The target is a prephenate/arogenate dehydrogenase domain-containing protein from unclassified Armatimonadota.

Target sequence: MLSGRPFLLTPTDRTDPAAVSMMTEVAEQLGMLPVLLSPDDHDDLVAQVSHLPYLMAVAAVGAATDRAIGIGGPAFGGLGRIARGPVELWVQICRSNRAAIRRALGQFRRELDRLERAMEGEEPLEILLQRSRRRAPVDGVPLDKPPRKSVT

Starting minibinder sequence: MSRAAYQLIVAVLQSPGLSDAEVERLAEEQAANFPTEEERRLVRRQVRGSTAVLRRYPGARLVGASIHDGIAHLVVRYRGGELYADAFLPPD

In silico complex, binder last:
Amino acid sequence: MLSGRPFLLTPTDRTDPAAVSMMTEVAEQLGMLPVLLSPDDHDDLVAQVSHLPYLMAVAAVGAATDRAIGIGGPAFGGLGRIARGPVELWVQICRSNRAAIRRALGQFRRELDRLERAMEGEEPLEILLQRSRRRAPVDGVPLDKPPRKSVT
Amino acid sequence: MSRAAYQLIVAVLQSPGLSDAEVERLAEEQAANFPTEEERRLVRRQVRGSTAVLRRYPGARLVGASIHDGIAHLVVRYRGGELYADAFLPPD
Repeated sequence: MLSGRPFLLTPTDRTDPAAVSMMTEVAEQLGMLPVLLSPDDHDDLVAQVSHLPYLMAVAAVGAATDRAIGIGGPAFGGLGRIARGPVELWVQICRSNRAAIRRALGQFRRELDRLERAMEGEEPLEILLQRSRRRAPVDGVPLDKPPRKSVT
Repeated sequence: MSRAAYQLIVAVLQSPGLSDAEVERLAEEQAANFPTEEERRLVRRQVRGSTAVLRRYPGARLVGASIHDGIAHLVVRYRGGELYADAFLPPD
């Protein structure tokens, strides 16, 4: 249930080192995986796994016609639910984490370009899709460490 | 499941300095939020272990807690400084 899930710890220059030890031990007692991050690394991680998915959902709704929205299935409905998140909150997030979000969006655009080239035959589409499928998280599976199942 | 896991983490972090009786009461209260006996036994162990750690850090205090997109955002104060934490919760 909590087992193996990340517990990120982000000390600042004012953080007492004993607090890091304390929270590392608490995370371990909860069965979670403590991960120590600098503020910059933290900002990049949350930009990738939280902020970018919100923006992707917003963009997907924005790109769809009204007719398409009206007939969308469960997958599109899930994007819509994300896109209905509180606007004032997300404006503040985008302002406060702008640089990390910009980096995450840039990488996302590069992946979209790669997929488009693959659709045009310039890269092997099946390989790209299989690689992403292999890396995608599996629902309900506890993780002791970040997944490393991708081959380099 | 996200709500029960969030409540567990917050309840533990709000509980430095509990007596043994208070720890057992907290363990039972948190375990009741989980459906299987295997999970309930695990939660009891988690409460006992985590509160035992916190006893060694008197004055530690949870000063911020919120949940968003299945992530618990936590701020703990200790000895005049703060530590930021983000716990990734199981999906609902």

All structures and effects on binding described here are computed predictions, and none comes from a laboratory test.

## Mutant 1: positions 54 and 74

Do L to E at binder position 54 and L to F at position 74 push affinity up or down?

Neither, the prediction suggests. In the binder's third helix, L54 rests against target M22 and V26, which E54 only grazes. In the second strand, F74 meets target F7 just as leucine does. Binder V53 and Y78 also pick up target M22 and D16, perhaps offsetting the lost hydrophobic packing. The starting design remains the incumbent.

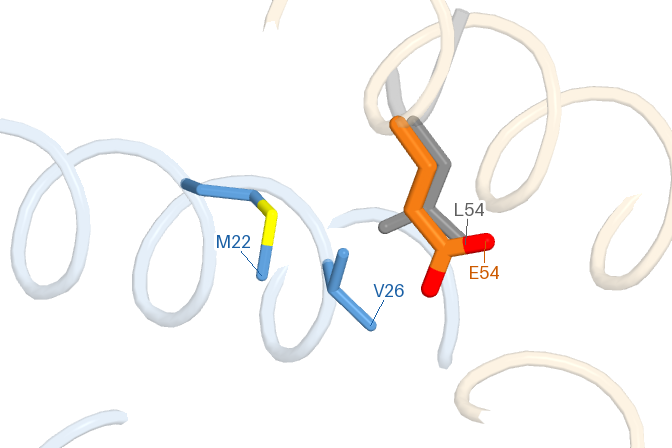
L to E at position 54 beside target M22 and V26, with the old side chain gray, the new one orange and target residues blue. Here and below, any dashes link polar atoms that lie close in one sampled model; some don't hold up in repeat predictions, and the text doesn't count them.

## Mutant 2: positions 11 and 69

How do A to G at position 11 and D to N at position 69 change binding?

They boost predicted binding. Position 11, in the first helix, has no lasting target contact either way. Neither does the loop residue D69, but N69 hydrogen-bonds to target S50, including its backbone, and lies against target W90. Binder H68 also gains target L89 and I93.

Unlike aspartate, asparagine is neutral and can donate a hydrogen bond to a backbone carbonyl, which may suit this partly hydrophobic patch. The substitutions arrive together, so neither can take sole credit. Both are carried forward in the new incumbent.

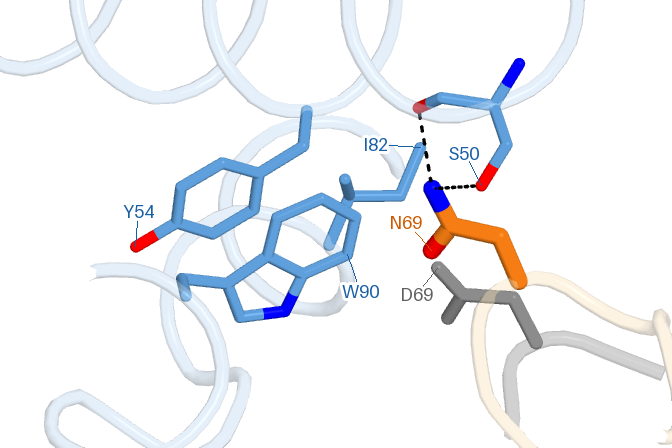
D to N at position 69, with target S50, Y54, I82 and W90.

## Mutant 3: position 50

How does the mutant with S to A at binder position 50 compare with the incumbent?

It is predicted to bind about as well. Serine and alanine at this spot in the third helix both only brush target V26, Q29 and L30, so the hydroxyl probably contributes little. Contact between the two chains' M1 residues disappears at no evident cost. The incumbent stays.

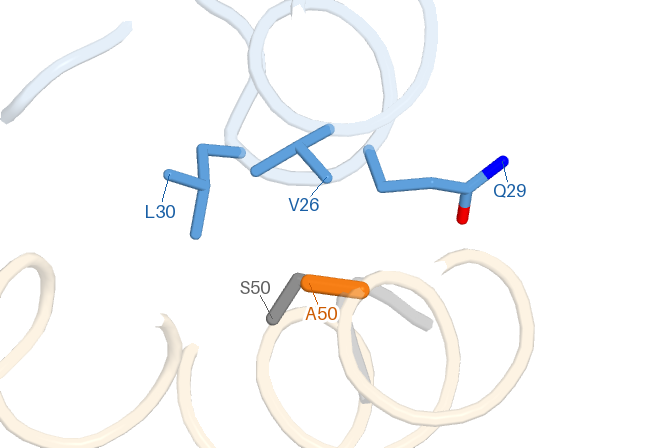
S to A at binder position 50, with target V26, Q29 and L30.

## Mutant 4: position 90

Could P to L at position 90 give the binder a tighter hold?

No, the modelled hold is looser. In the binder's tail, P90 sits against target M1 and R5, whereas L90 just skims R5. The contact between the two M1 residues is lost, and binder H68 lets go of target W90 and I93. Proline's ring restricts the backbone and may hold the tail in place as leucine cannot. P90 is retained.

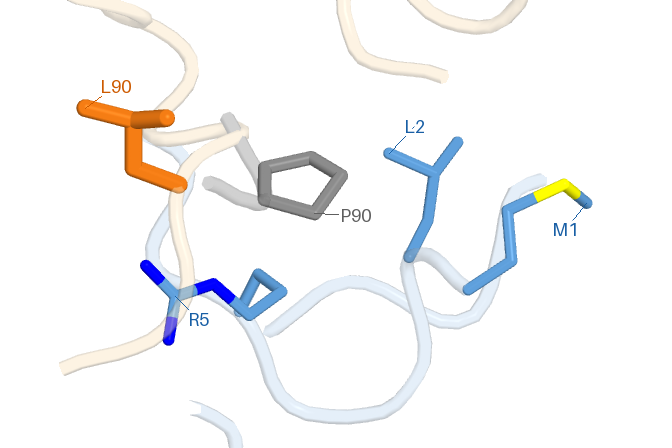
P to L at position 90, with target M1, L2 and R5.

## Mutant 5: positions 5 and 74

Which way do A to S at position 5 and L to V at position 74 move affinity?

Predicted affinity hardly moves. In the first helix, S5 keeps alanine's contact with target L2. The shorter V74 no longer reliably reaches target F7, and binder Y84 loses target T12. With both phenylalanine and valine tolerated in paired substitutions, position 74 seems undemanding about hydrophobic size. Neither substitution is kept.

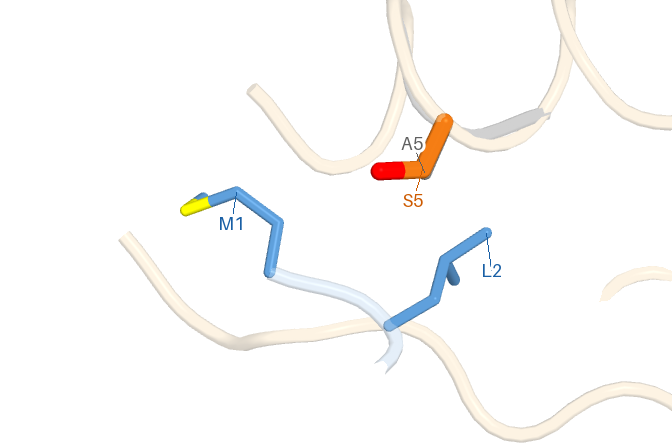
A to S at position 5, with target M1 and L2.

## Mutant 6: positions 49 and 56

What do G to Q at position 49 and R to H at position 56 do to binding?

They leave predicted binding much as it is. Both lie in the third helix. Q49 reaches across to pack against target Q29, which glycine scarcely meets. Meanwhile H56, shorter than arginine and usually uncharged, gives up the salt bridge to target E25. The gain and loss may cancel, or both may be minor. The incumbent stands.

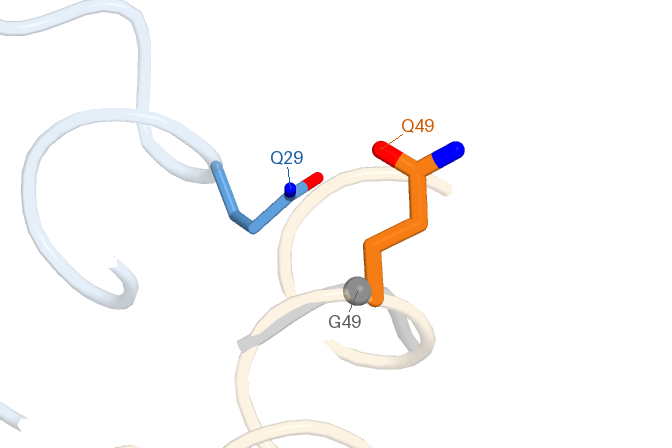
G to Q at position 49, with target Q29.

## Mutant 7: position 85

Compared with the incumbent, how does the mutant with A to Y at position 85 bind?

Far more weakly, according to the model. A85 lies in the binder's third strand, which pairs with a target strand through backbone hydrogen bonds, and its methyl group meets target F7. Tyrosine touches target L9 and M23 as well, and binder F88 gains a backbone hydrogen bond to target R5. However, binder L74, V76 and P90 lose target F7, M23 and R5, respectively.

The likely explanation is crowding: a large ring in a space suited to alanine displaces the neighbouring packing. A85 stays.

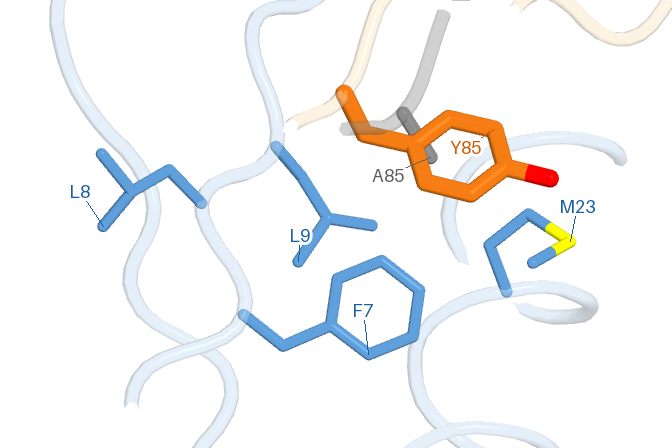
A to Y at position 85, with target F7, L8, L9 and M23.

## Mutant 8: position 5

Might A to G at position 5 tighten the binder's grip?

No, the predicted grip stays similar. Removing the methyl group leaves this first-helix residue only faintly in touch with target L2. Since serine is also tolerated, that contact is probably peripheral. The incumbent keeps A5.

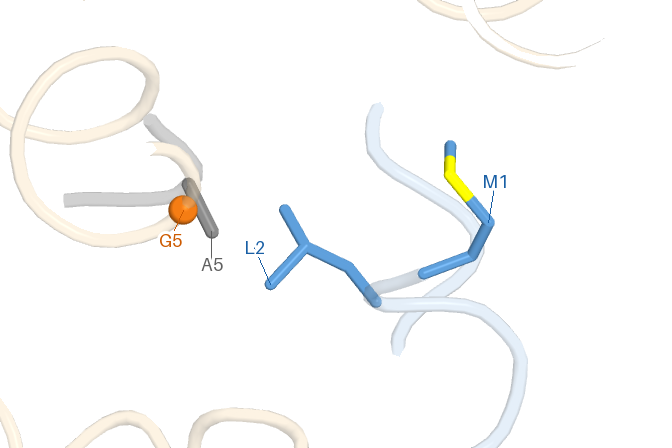
A to G at position 5, with target M1 and L2.

## Mutant 9: positions 39 and 89

Does affinity rise or fall with E to S at position 39 and L to I at binder position 89?

It is predicted to stay level. In the third helix, S39 settles against target M1, which glutamate only grazes, while binder M1 loses that same partner. In the tail, isoleucine preserves leucine's hydrophobic character and its light touch on target L2 and R5. These small shifts leave the incumbent in place.

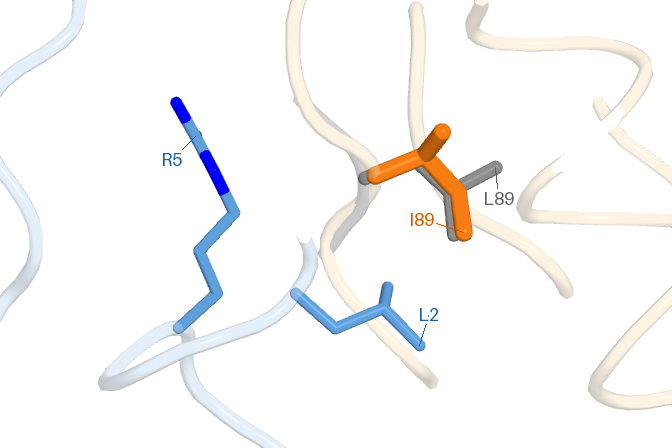
L to I at binder position 89, with target L2 and R5.

## Mutant 10: positions 60 and 76

What is the effect of A to F at position 60 with V to L at position 76?

Modelled binding is essentially unchanged. The loop residue A60 touches target M22, and phenylalanine extends that to M23. In the second strand, L76 keeps valine's contact with M23, while binder L8 loses target L30. The flexible methionines seem to accommodate extra bulk without rewarding it. Neither substitution is carried forward.

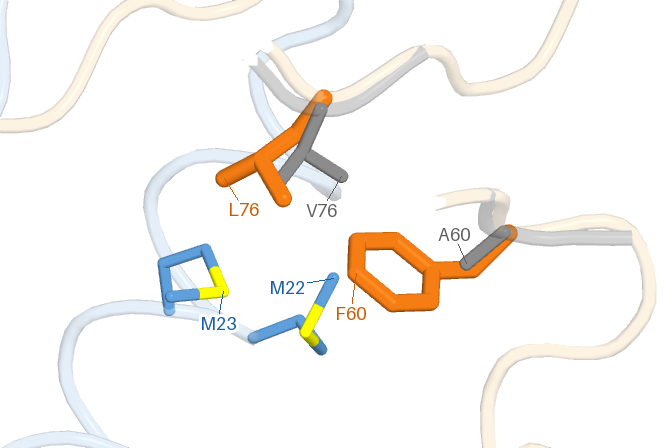
A to F at position 60 and V to L at position 76, with target M22 and M23.

## Mutant 11: position 89

How does the mutant with L to K at binder position 89 measure up to the incumbent?

It is expected to bind more weakly. Leucine lightly touches target L2 and R5, but lysine keeps only a slight contact with R5, and the two M1 residues separate. That separation also occurs in mutants that fare no worse, so a likelier cause is placing a positive charge near arginine while removing a hydrophobic group near L2. This fits the tolerance of isoleucine here. Leucine is retained.

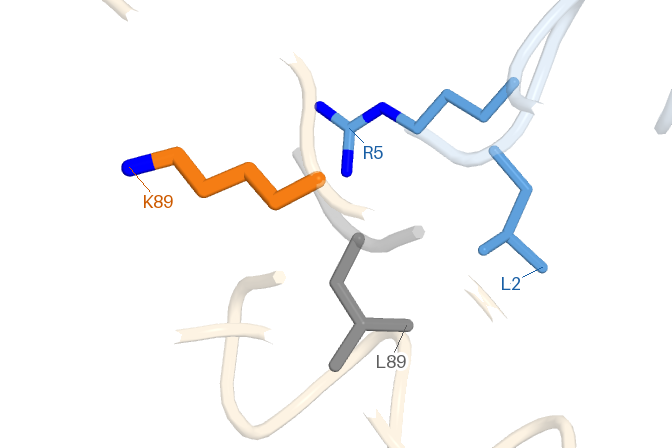
L to K at binder position 89, with target L2 and R5.

## Mutant 12: position 75

Could V to D at position 75 strengthen the hold on the target?

Yes, the predicted hold is tighter. Neither valine nor aspartate at this second-strand position makes a lasting target contact, and the only change elsewhere is that binder Y84 loses target T12. The contacts do not explain the gain, which may be indirect. This mutant becomes the incumbent, with D75 joining G11 and N69.

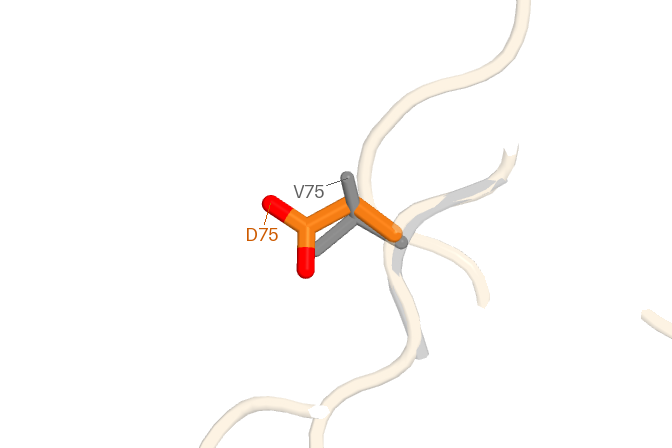
V to D at position 75, with no target residue close enough to be drawn.

## Mutant 13: position 42

Does L to E at binder position 42 send affinity up or down?

In neither direction, by the model's estimate. L42, in the third helix, lies against target M1, and the charged glutamate gives up that hydrophobic contact. Binder L8 also loses target L30. Both contacts appear dispensable, but losing them brings no advantage, and the incumbent stays.

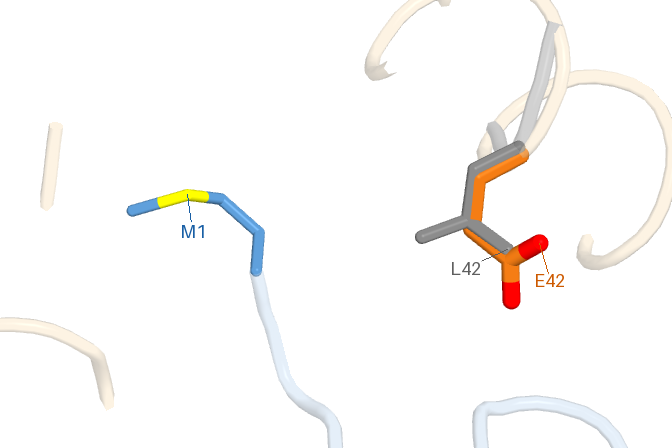
L to E at binder position 42, with target M1.

## Mutant 14: positions 83 and 85

How is binding affected by L to E at position 83 and A to T at position 85?

Predicted binding erodes sharply. L83, in the third strand, nestles among target T10, P11, T15, A19, V20 and M23. Glutamate touches target L9 and T15 and hydrogen-bonds to the T10 backbone, but abandons the rest of the pocket. T85 reaches beyond target F7 to L9 and M23, as tyrosine does.

A charge in a largely hydrophobic pocket is probably costly, and the branched threonine may add crowding. Their shares of the loss cannot be separated, and neither is kept.

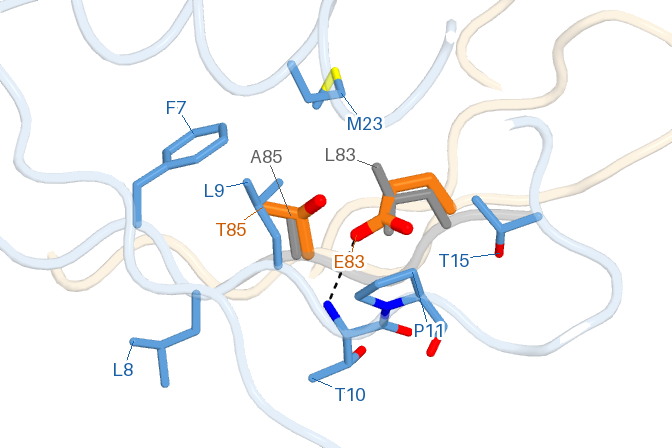
L to E at position 83 and A to T at position 85, with target F7, L8, L9, T10, P11, T15 and M23.

## Mutant 15: positions 46 and 84

How does the mutant with Q to M at position 46 and Y to K at position 84 fare against the incumbent?

Its computed binding is about the same. In the third helix, Q46 packs against target L30 and hydrogen-bonds to its backbone. Methionine loses the bond, keeps the packing and adds target M1, while binder I9 and E39 lose target L2 and M1.

K84 touches target H42 and preserves the backbone pairing with target T10. That pairing uses main-chain atoms, which may explain why it survives so different a side chain. The incumbent is unchanged.

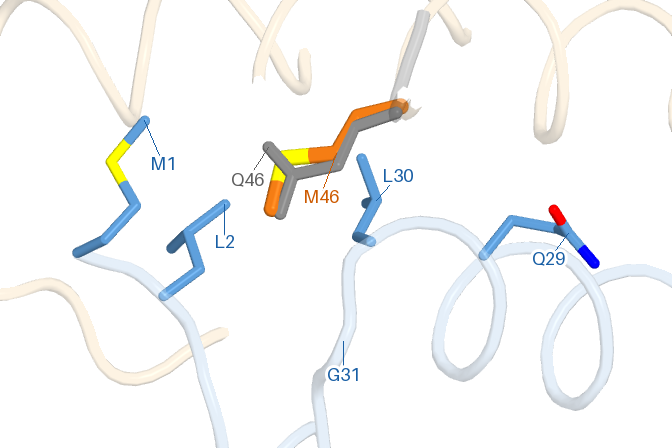
Q to M at position 46, with target M1, L2, Q29, L30 and G31.

## Mutant 16: position 70

Would G to D at position 70 give the binder a firmer hold?

No, the modelled hold is similar. Although this loop position adjoins binder N69, neither glycine nor aspartate engages the target consistently, so the new charge probably sits in solvent. Binder E39 loses target M1 without apparent penalty. G70 stays.

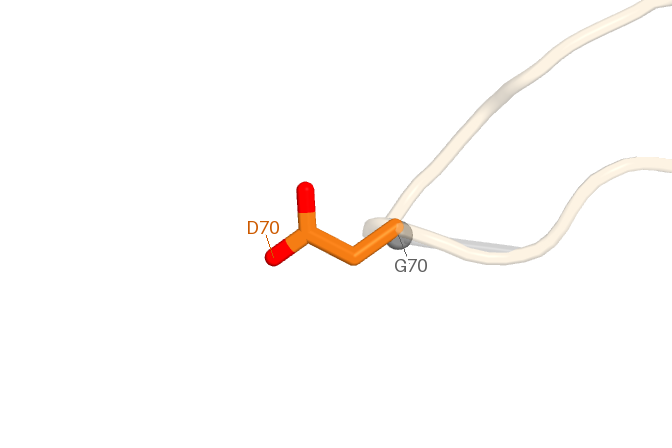
G to D at position 70, with no target residue close enough to be drawn.

## Mutant 17: position 46

On its own, does Q to M at position 46 raise or lower affinity?

Neither, the model suggests. M46 still packs against target L30 but cannot make glutamine's hydrogen bond to its backbone. Binder L8, I9 and E39 also lose target L30, L2 and M1, respectively. With the substitution isolated, that hydrogen bond looks nonessential. The incumbent stands.

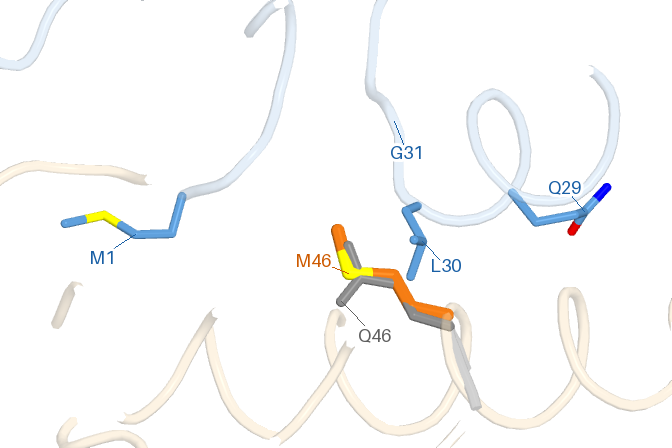
Q to M at position 46, with target M1, Q29, L30 and G31.

## The resulting design

The best design is mutant 12, carrying A to G at position 11, D to N at position 69 and V to D at position 75. It is predicted to bind better than the starting design, and its interface is modelled with confidence.

Final sequence: MSRAAYQLIVGVLQSPGLSDAEVERLAEEQAANFPTEEERRLVRRQVRGSTAVLRRYPGARLVGASIHNGIAHLDVRYRGGELYADAFLPPD

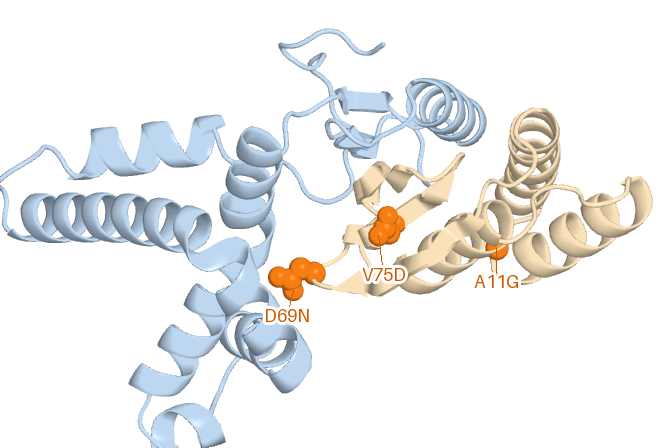
The final complex, with the target pale blue, the binder pale orange and side chains that differ from the start shown as orange spheres.

## What this target wants

The predictions favor an interface built around the binder's third strand, where Y84, D86 and F88 pair through their backbones with target T10, L8 and P6. They favor hydrophobic L83 in the pocket beside target A19, V20 and M23, and small A85 against target F7. The largest predicted losses come from tyrosine at 85, and from glutamate at 83 combined with threonine at 85, so bulk and charge are best avoided here.

In the binder's tail, the predictions favor proline over leucine at 90, and leucine or isoleucine over lysine at 89, near target R5. They also favor neutral N69 beside target S50 and W90, tested only together with G11, and D75, whose benefit is unexplained.

Binder positions 5, 42, 46, 50 and 70 tolerate the single substitutions tried, and the pairs altering positions 54, 56, 60, 74 and 76 make little predicted difference. Extra contacts alone are no guide: the models favor side chains that fit the available space and preserve the packing around the paired strands.